Side-chain changes in a nanobody directed at a DUF309 protein

The starting design was a 120-residue nanobody (VHH), modelled with its CDR3 lying across a largely helical surface of a DUF309 domain-containing protein from Pseudomonadota. All structures, and all gains, losses and neutral effects, were computational estimates rather than measurements.

Target sequence: MTDAEFLAALESARLSPAEFGHRAHLRAAWLYLSGRPFLEACIAMRDSLQRFAASIGKAGLYHETITLAFMSLVAEQMARHPGADWQTLLRLEPELCERDLLSRYYSPERLQDAAARHVLLLNPRAAQEGKEAAST

Starting nanobody: QVQLQESGGGLVQAGGSLRLSCAASGSSISLYTMGWYRQAPGKQRELVAHSFRNGRTYYADSVKGRFTISRDNAKNTVYLQMNSLKPEDTAVYYCNAQEMLGIGLLETYWGQGTQVTVSS

The two are predicted to dock like this:
């Protein structure tokens, strides 16, 4: 599937959950960030994720904090690796496709705050201190 | 998709111990970050402990050294061992399962809760 065919399928909600795993999320993020300014890429990503969630009967799954944090992480790695496509980024930064990627930045409790689904939440000062003390 | 049922709550004297169980059905706990939360009357629900899929654990400061979260994948069950209980540990305890279904989409499930009451 070409990049154009992939985005068309995503934006028309024709991808199944099996076709839209973590690698496909990175591909979508990279394509949107490559083609437009950051905020416009975030809007495109949000719209596609909301359509996907609705298409599988789970419209409530969309999560703004996770989405914007992920887009920021991908954009940062694109800046650190100029000229890399998403497959090269995954090879250089395999953490971008980890299921628990955002747990490095947000506690599960923070992500459960109902506001996090609708806005980008920042971490409280206490969470910043706890993050420094966390062990793997 | 996953259903969670807590058990093991009850009355206990301060300094005592309880072990909570969270039996999961419909899906494997291996797919989720599992957690325990608690809610005292008139307070917000607060984190107690997490068990991440990679084996890492996290505890709220108020329970560190006293509580232990663990998993038994063969029984599809998560436990909370609570030692040195204090009256301030009195709450309804909830089991939670959380997973990112692709980044940007958060799936979460809650049990119905089990009451823990610690008398002084």
């Amino acid at each position: 599937m070409t990049d154009a065919e992939f985005l068309a399928a995503l934006e028309s909600a024709r991808l199944s959950p099996a076709e839209f795993g973590h690698r496909a999320h990175l591909r979508a993020a990279w394509l949107y960030l490559s083609g437009r300014p950051f905020l416009e890429a975030c809007i495109a990503m949000r719209d596609s994720l909301q359509r996907f969630a609705a298409s599988i009967g789970k419209a409530g799954l969309y999560h703004e904090t996770i989405t914007l944090a992920f887009m920021s992480l991908v954009a940062e790695q694109m800046a650190r690796h100029p000229g890399a496509d998403w497959q090269t980024l995954l090879r250089l930064e395999p953490e971008l496709c980890e299921r628990d990627l955002l747990s490095r930045y947000y506690s599960p409790e923070r992500l459960q705050d109902a506001a996090a689904r609708h806005v980008l939440l920042l971490n409280p000062r206490a969470a910043q201190e706890g993050k420094e003390a966390a062990s793997t | 998709q996953v259903q969670l049922q807590e058990s093991g709550g009850g009355l206990v004297q301060a300094g005592g111990s309880l072990r909570l169980s969270c039996a999961a059905s419909g899906s494997s706990i291996s797919l989720y970050t599992m957690g325990w939360y608690r809610q005292a009357p008139g307070k917000q629900r607060e984190l107690v402990a997490h068990s991440f899929r990679n084996g890492r654990t996290y505890y709220a400061d108020s329970v560190k050294g006293r509580f232990t979260i663990s998993r038994d994948n063969a029984k599809n069950t998560v436990y909370l061992q609570m030692n040195s209980l204090k009256p301030e540990d009195t709450a309804v305890y909830y089991c939670n399962a959380q997973e990112m279904l692709g980044i940007g989409l958060l799936e979460t499930y809650w049990g119905q809760g089990t009451q823990v009451t610690v008398s002084s």

Residues were numbered sequentially along each chain, not by an antibody scheme. In CDR3, G104 and L106 formed backbone hydrogen bonds with target H63 and L61, respectively, while the binder's M100, I103 and L105 met hydrophobic side chains. CDR1 and CDR2 gathered around target P108, and the framework reached target E109. This design was the initial reference, and each mutant was built from and compared with the reference, meaning the best design so far.

The first mutant carried L101→I, at a CDR3 leucine that only grazed target L61. Judged against the reference, its predicted hold was neither firmer nor looser. The isoleucine brushed target H25, K58 and L61, apparently too lightly for its shape to matter.

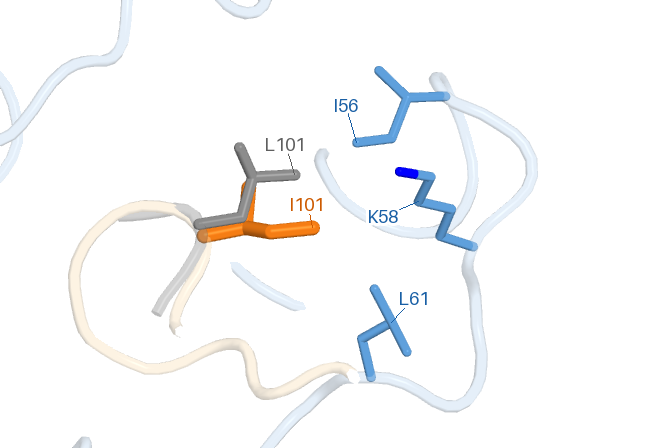
L101→I near target I56, K58 and L61, with the old side chain in gray, the new one in orange and target residues in blue. The close-ups each come from a single predicted structure, whose polar contacts are dashed; the discussion ignores those that don't recur across predictions.

L106→M altered a CDR3 leucine seated against target H63, I66 and L111. Carrying it, the binder was expected to attach about as firmly. Methionine preserved these contacts and the backbone bonds to target L61 and R117, and reached target Q112, although binder E99 lost its salt bridge. The flexible chain probably adapted to leucine's space.

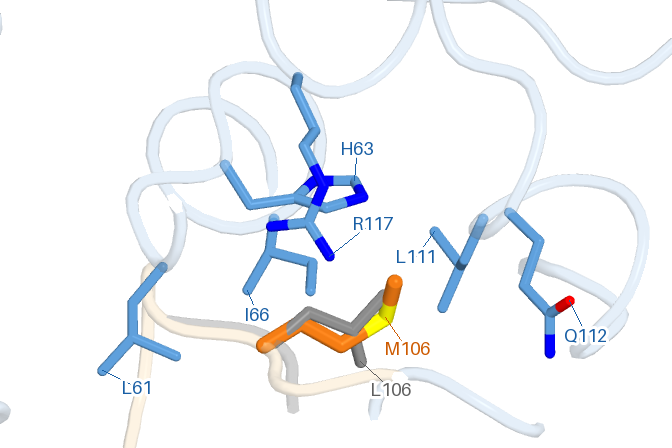
L106→M among target L61, H63, I66, L111, Q112 and R117.

E99→P and I103→F came together in CDR3, where the glutamate had paired with target R99 and the isoleucine had rested on target F70. They rendered the binder less potent in predicted binding. No reliable pose emerged. Charge loss, proline's backbone restriction or phenylalanine's bulk could each have been responsible.

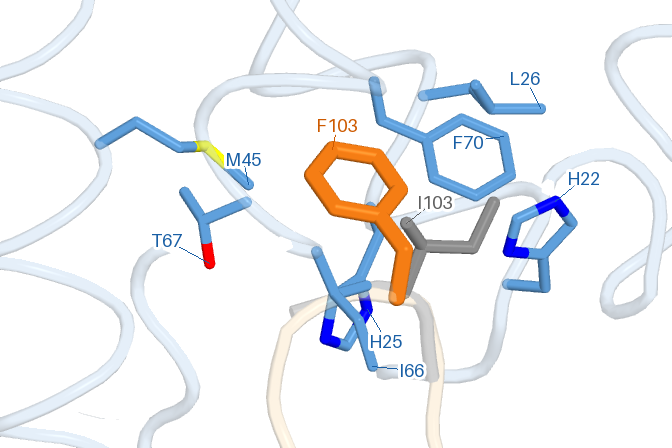
I103→F with target residues including H22, H25, L26 and F70.

In CDR2, R56→Q replaced an arginine hydrogen-bonded to target S103. The mutant's computed hold was comparable to that of the reference. Glutamine found no lasting partner, which suggested that the original bond contributed little.

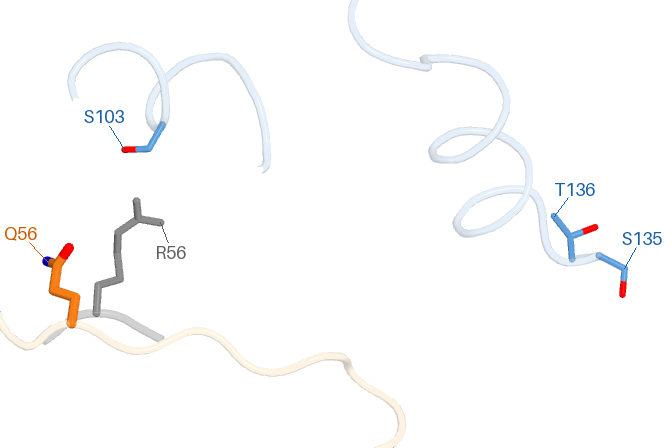
R56→Q near target S103, S135 and T136.

M100→W and G104→E changed a CDR3 methionine lying against target I66 and L102 and the glycine bonded to target H63. With both, the binder was predicted to attach far less firmly. It could not be placed with confidence. Either larger side chain might have crowded the interface.

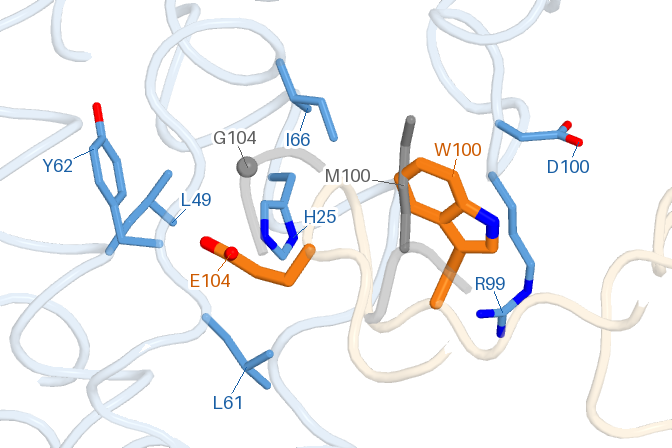
M100→W and G104→E with target residues including H25, L49, I66 and R99.

L106→I put an isomer in place of the leucine contacting target H63, I66 and L111. The change lowered the expected binding potency, and the pose became uncertain. Since methionine had been tolerated, branching next to the backbone may have disturbed this hydrogen-bonded stretch of CDR3.

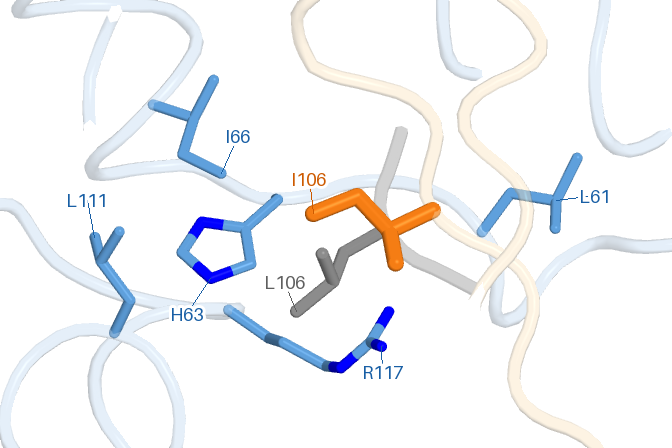
L106→I among target L61, H63, I66, L111 and R117.

R53→A removed a CDR2 arginine that paired with target D100 but lay near the like-charged target R99, while G102→L enlarged a CDR3 glycine skimming target H22 and H25. Relative to the reference, the modelled hold was essentially unchanged. Alanine made no persistent contact, whereas leucine reached target F20, G21 and F52. A gain may have offset a loss, or both effects may have been small.

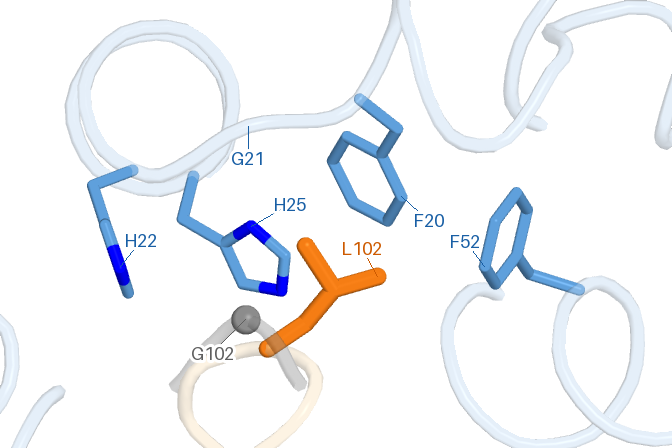
G102→L beside target F20, G21, H22, H25 and F52.

L106→Y introduced an aromatic ring where leucine met target H63, I66 and L111. Bearing tyrosine, the binder was expected to attach much less firmly. No dependable pose was found. The site probably suited leucine and pliable methionine better than a β-branched residue or, especially, a large rigid ring.

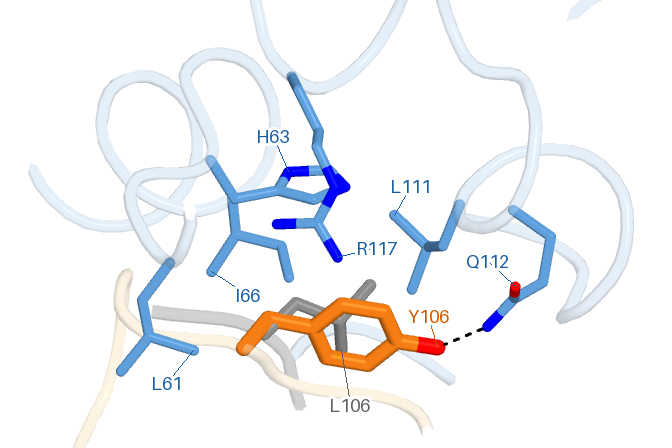
L106→Y among target L61, H63, I66, L111, Q112 and R117.

N96→F and G104→R replaced CDR3 residues hydrogen-bonded to target Q112 and H63, respectively. Together they made the binder far less potent in computed binding, and its placement was unresolved. Phenylalanine lacked asparagine's polar group and arginine needed much more room than glycine, but their effects could not be separated.

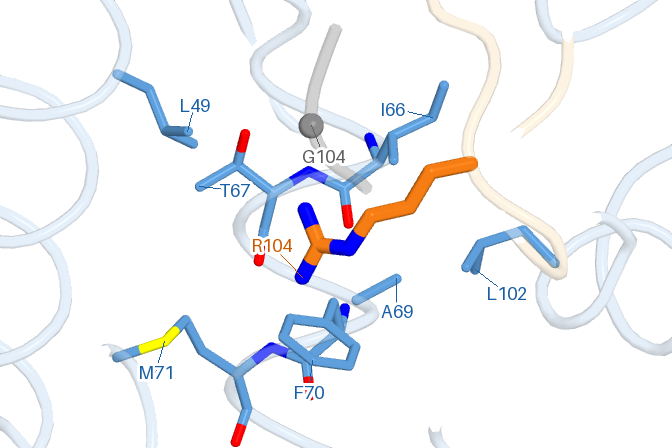
G104→R laid onto the earlier design's pose, near target L49, I66, T67 and F70.

L101→Y returned to the CDR3 leucine that lay just within reach of target L61. The predicted hold roughly matched that of the reference. Tyrosine only grazed target H25, consistent with a peripheral position, and new packing of binder I103 against target H25, L26 and M45 brought no evident benefit.

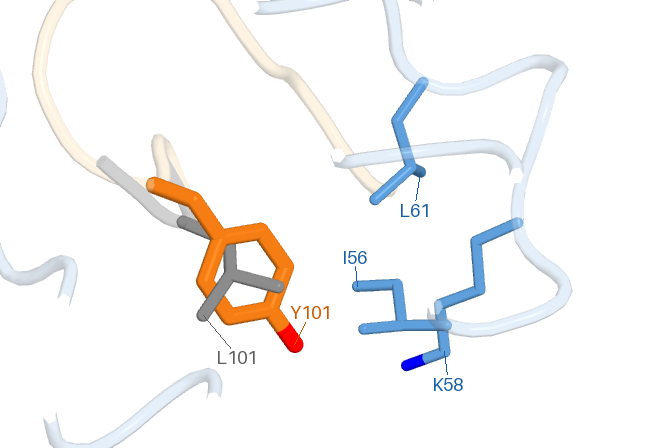
L101→Y near target I56, K58 and L61.

E107→D shortened a CDR3 glutamate that formed a salt bridge with target K58 and leaned on target L61. With aspartate, the binder was modelled as attaching with similar firmness. Both interactions survived, so the acidic side chain's exact length seemed unimportant.

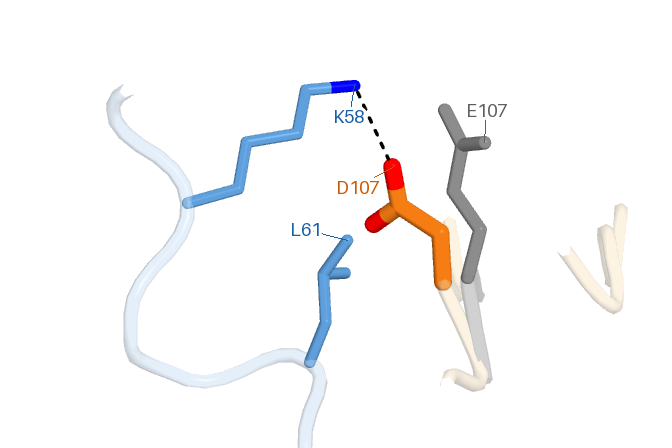
E107→D beside target K58 and L61.

H50→N exchanged a CDR2 histidine resting against target P108. It left the binder about equally potent in predicted binding. Asparagine still met the proline, suggesting that this contact did not require a ring.

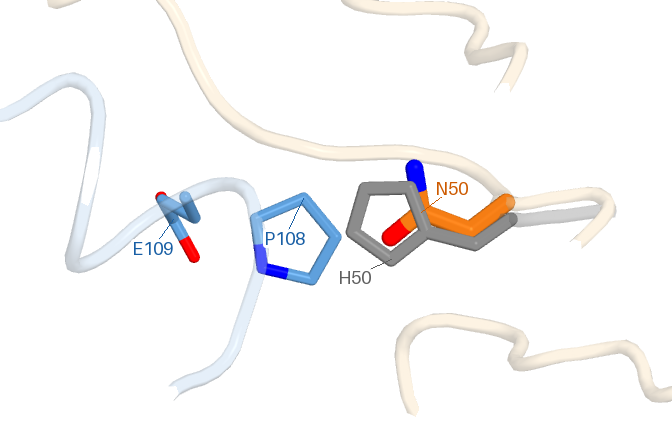
H50→N beside target P108 and E109.

F52→W enlarged the binder's CDR2 ring on target S103 and P108, and G104→A added a methyl group to the glycine bonded to target H63. Against the reference, the computed hold was about the same. Tryptophan retained both partners, and alanine kept the backbone bond while touching target L49. A very small side chain thus appeared acceptable at binder position 104, at least in this pairing.

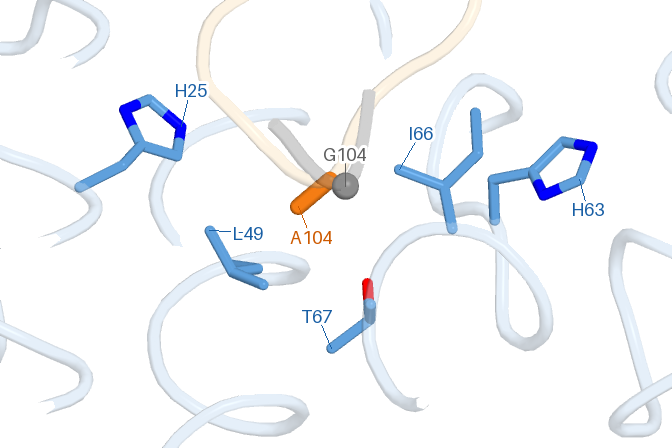
G104→A among target H25, L49, H63, I66 and T67.

Q98→M replaced a CDR3 glutamine that lay against target P108 and Q112 and hydrogen-bonded to the proline's backbone. Carrying methionine, the binder was predicted to attach more firmly, and this mutant succeeded the starting design as the reference. The hydrogen bond was gone, but packing now extended to target L111. Added nonpolar contact probably outweighed the lost bond, whose polar partners had to shed water to form it.

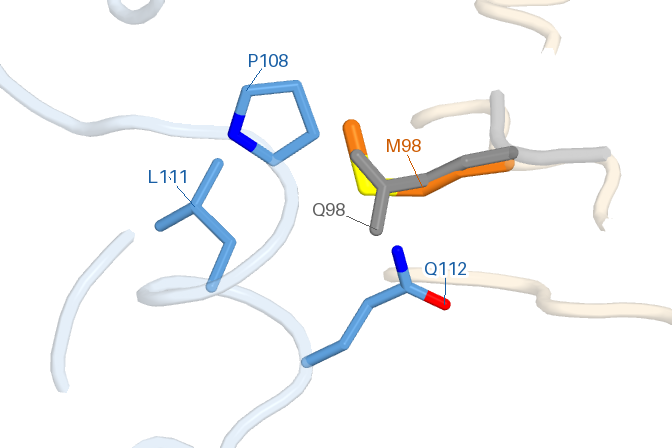
Q98→M against target P108, L111 and Q112.

I103→A trimmed a CDR3 isoleucine that, in the new reference, contacted target H22, H25, L26 and F70. The change raised the expected binding potency and was carried forward. Alanine retained only the packing against target F70, and its backbone hydrogen bond moved from target H25 to H22. The reduced contacts did not explain the gain, although relief of crowding was possible.

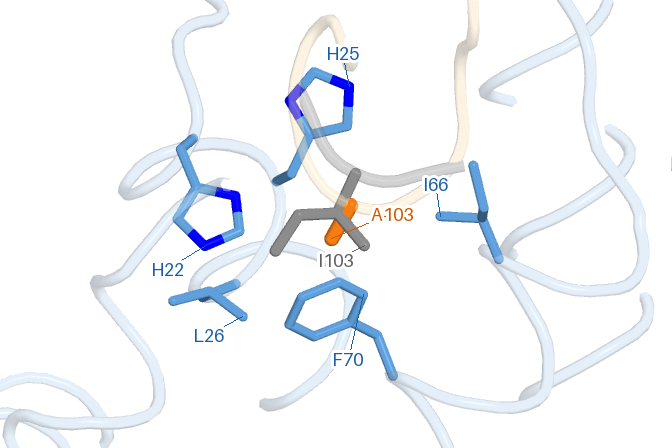
I103→A among target H22, H25, L26, I66 and F70.

G102→S and G104→D replaced two CDR3 glycines, the first lightly touching target H22, H25, I66 and R99, the second bonded through its backbone to target H63 and T67. Judged against the reference, the predicted hold was far looser. Both new residues met target H25, and aspartate also pressed on target L49, T67 and F70 while losing the H63 bond. That loss and a charge among nonpolar residues were plausible causes, though serine could have contributed.

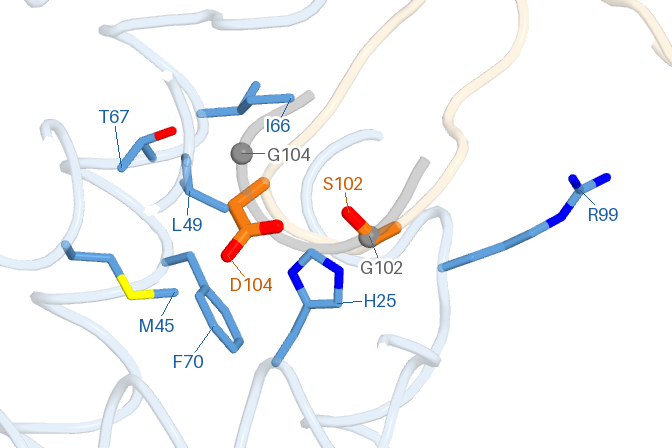
G102→S and G104→D with target residues including H25, L49, T67 and F70.

G104→L changed only the glycine bonded to target H63 and T67. With leucine there, the binder was expected to attach far less firmly. The side chain contacted target H25, L49, I66 and F70, but both original backbone bonds gave way to one with target H25, and binder M98 lost touch with target L111. Bulk without charge therefore seemed enough to unseat the loop, in keeping with the glutamate, arginine and aspartate mutants and the tolerance of alanine.

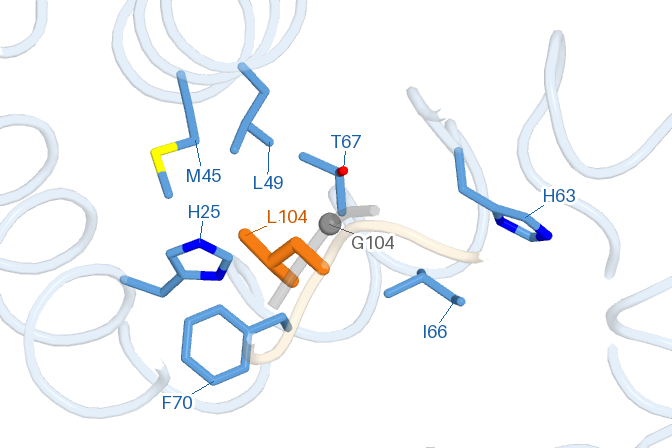
G104→L with target residues including H25, L49, H63, T67 and F70.

T33→I in CDR1 and T108→V in CDR3 replaced threonines lying against target P108 and Q112, respectively. The pair rendered the binder more potent in predicted binding and entered the reference. Each new residue kept its partner, while some contacts elsewhere lapsed, including the packing of binder Y37 against target E109. Exchanging hydroxyl groups for hydrocarbon may have eased burial, but neither change could be credited alone.

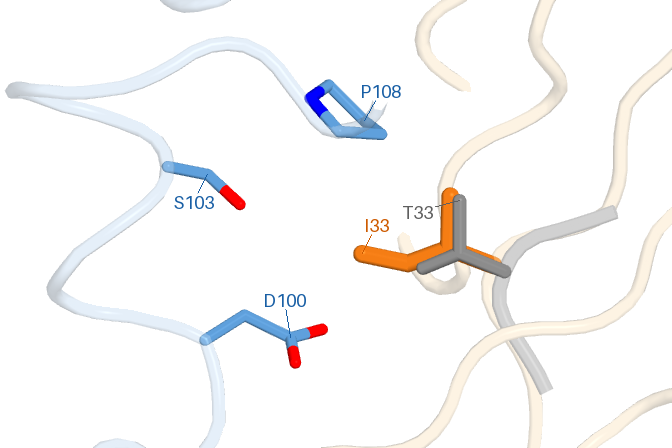
T33→I near target D100, S103 and P108.

The best design overall thus combined T33→I, Q98→M, I103→A and T108→V. Its interface was modelled with confidence, and its predicted binding was far better than that of the starting design.

Final nanobody: QVQLQESGGGLVQAGGSLRLSCAASGSSISLYIMGWYRQAPGKQRELVAHSFRNGRTYYADSVKGRFTISRDNAKNTVYLQMNSLKPEDTAVYYCNAMEMLGAGLLEVYWGQGTQVTVSS

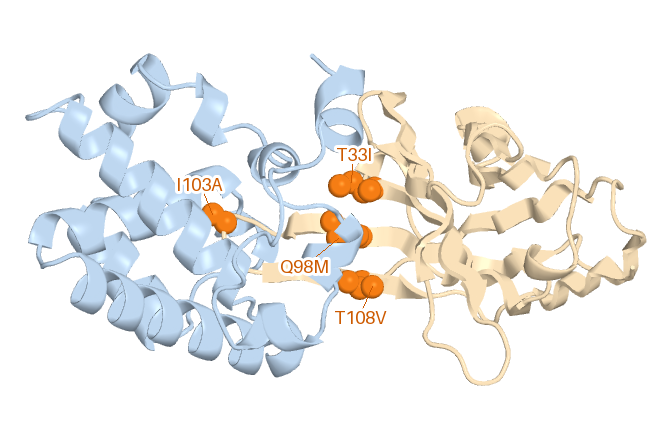
The final complex, with the target in pale blue, the binder in pale orange and the side chains changed from the start as orange spheres.

Taken together, the predictions favored a binder whose CDR3 backbone lay close against target L61 and H63. This called for glycine, or at most alanine, at binder position 104, and leucine or methionine at 106. Around that segment, binder M100 covered target I66 and L102, and binder L105 met target F52, L61 and Y62, although neither was varied alone. Alanine was preferred to isoleucine at binder position 103, facing target F70.

The predictions also favored nonpolar side chains over target P108, L111 and Q112, namely methionine at binder position 98 and, as a pair, isoleucine at 33 and valine at 108. Either acidic residue at binder position 107 served to pair with target K58, and binder positions 50, 56 and 101 accepted the changes tried without benefit. The features to avoid in the binder were bulky or charged residues at 104, β-branched or aromatic residues at 106, and the combination of proline at 99 with phenylalanine at 103.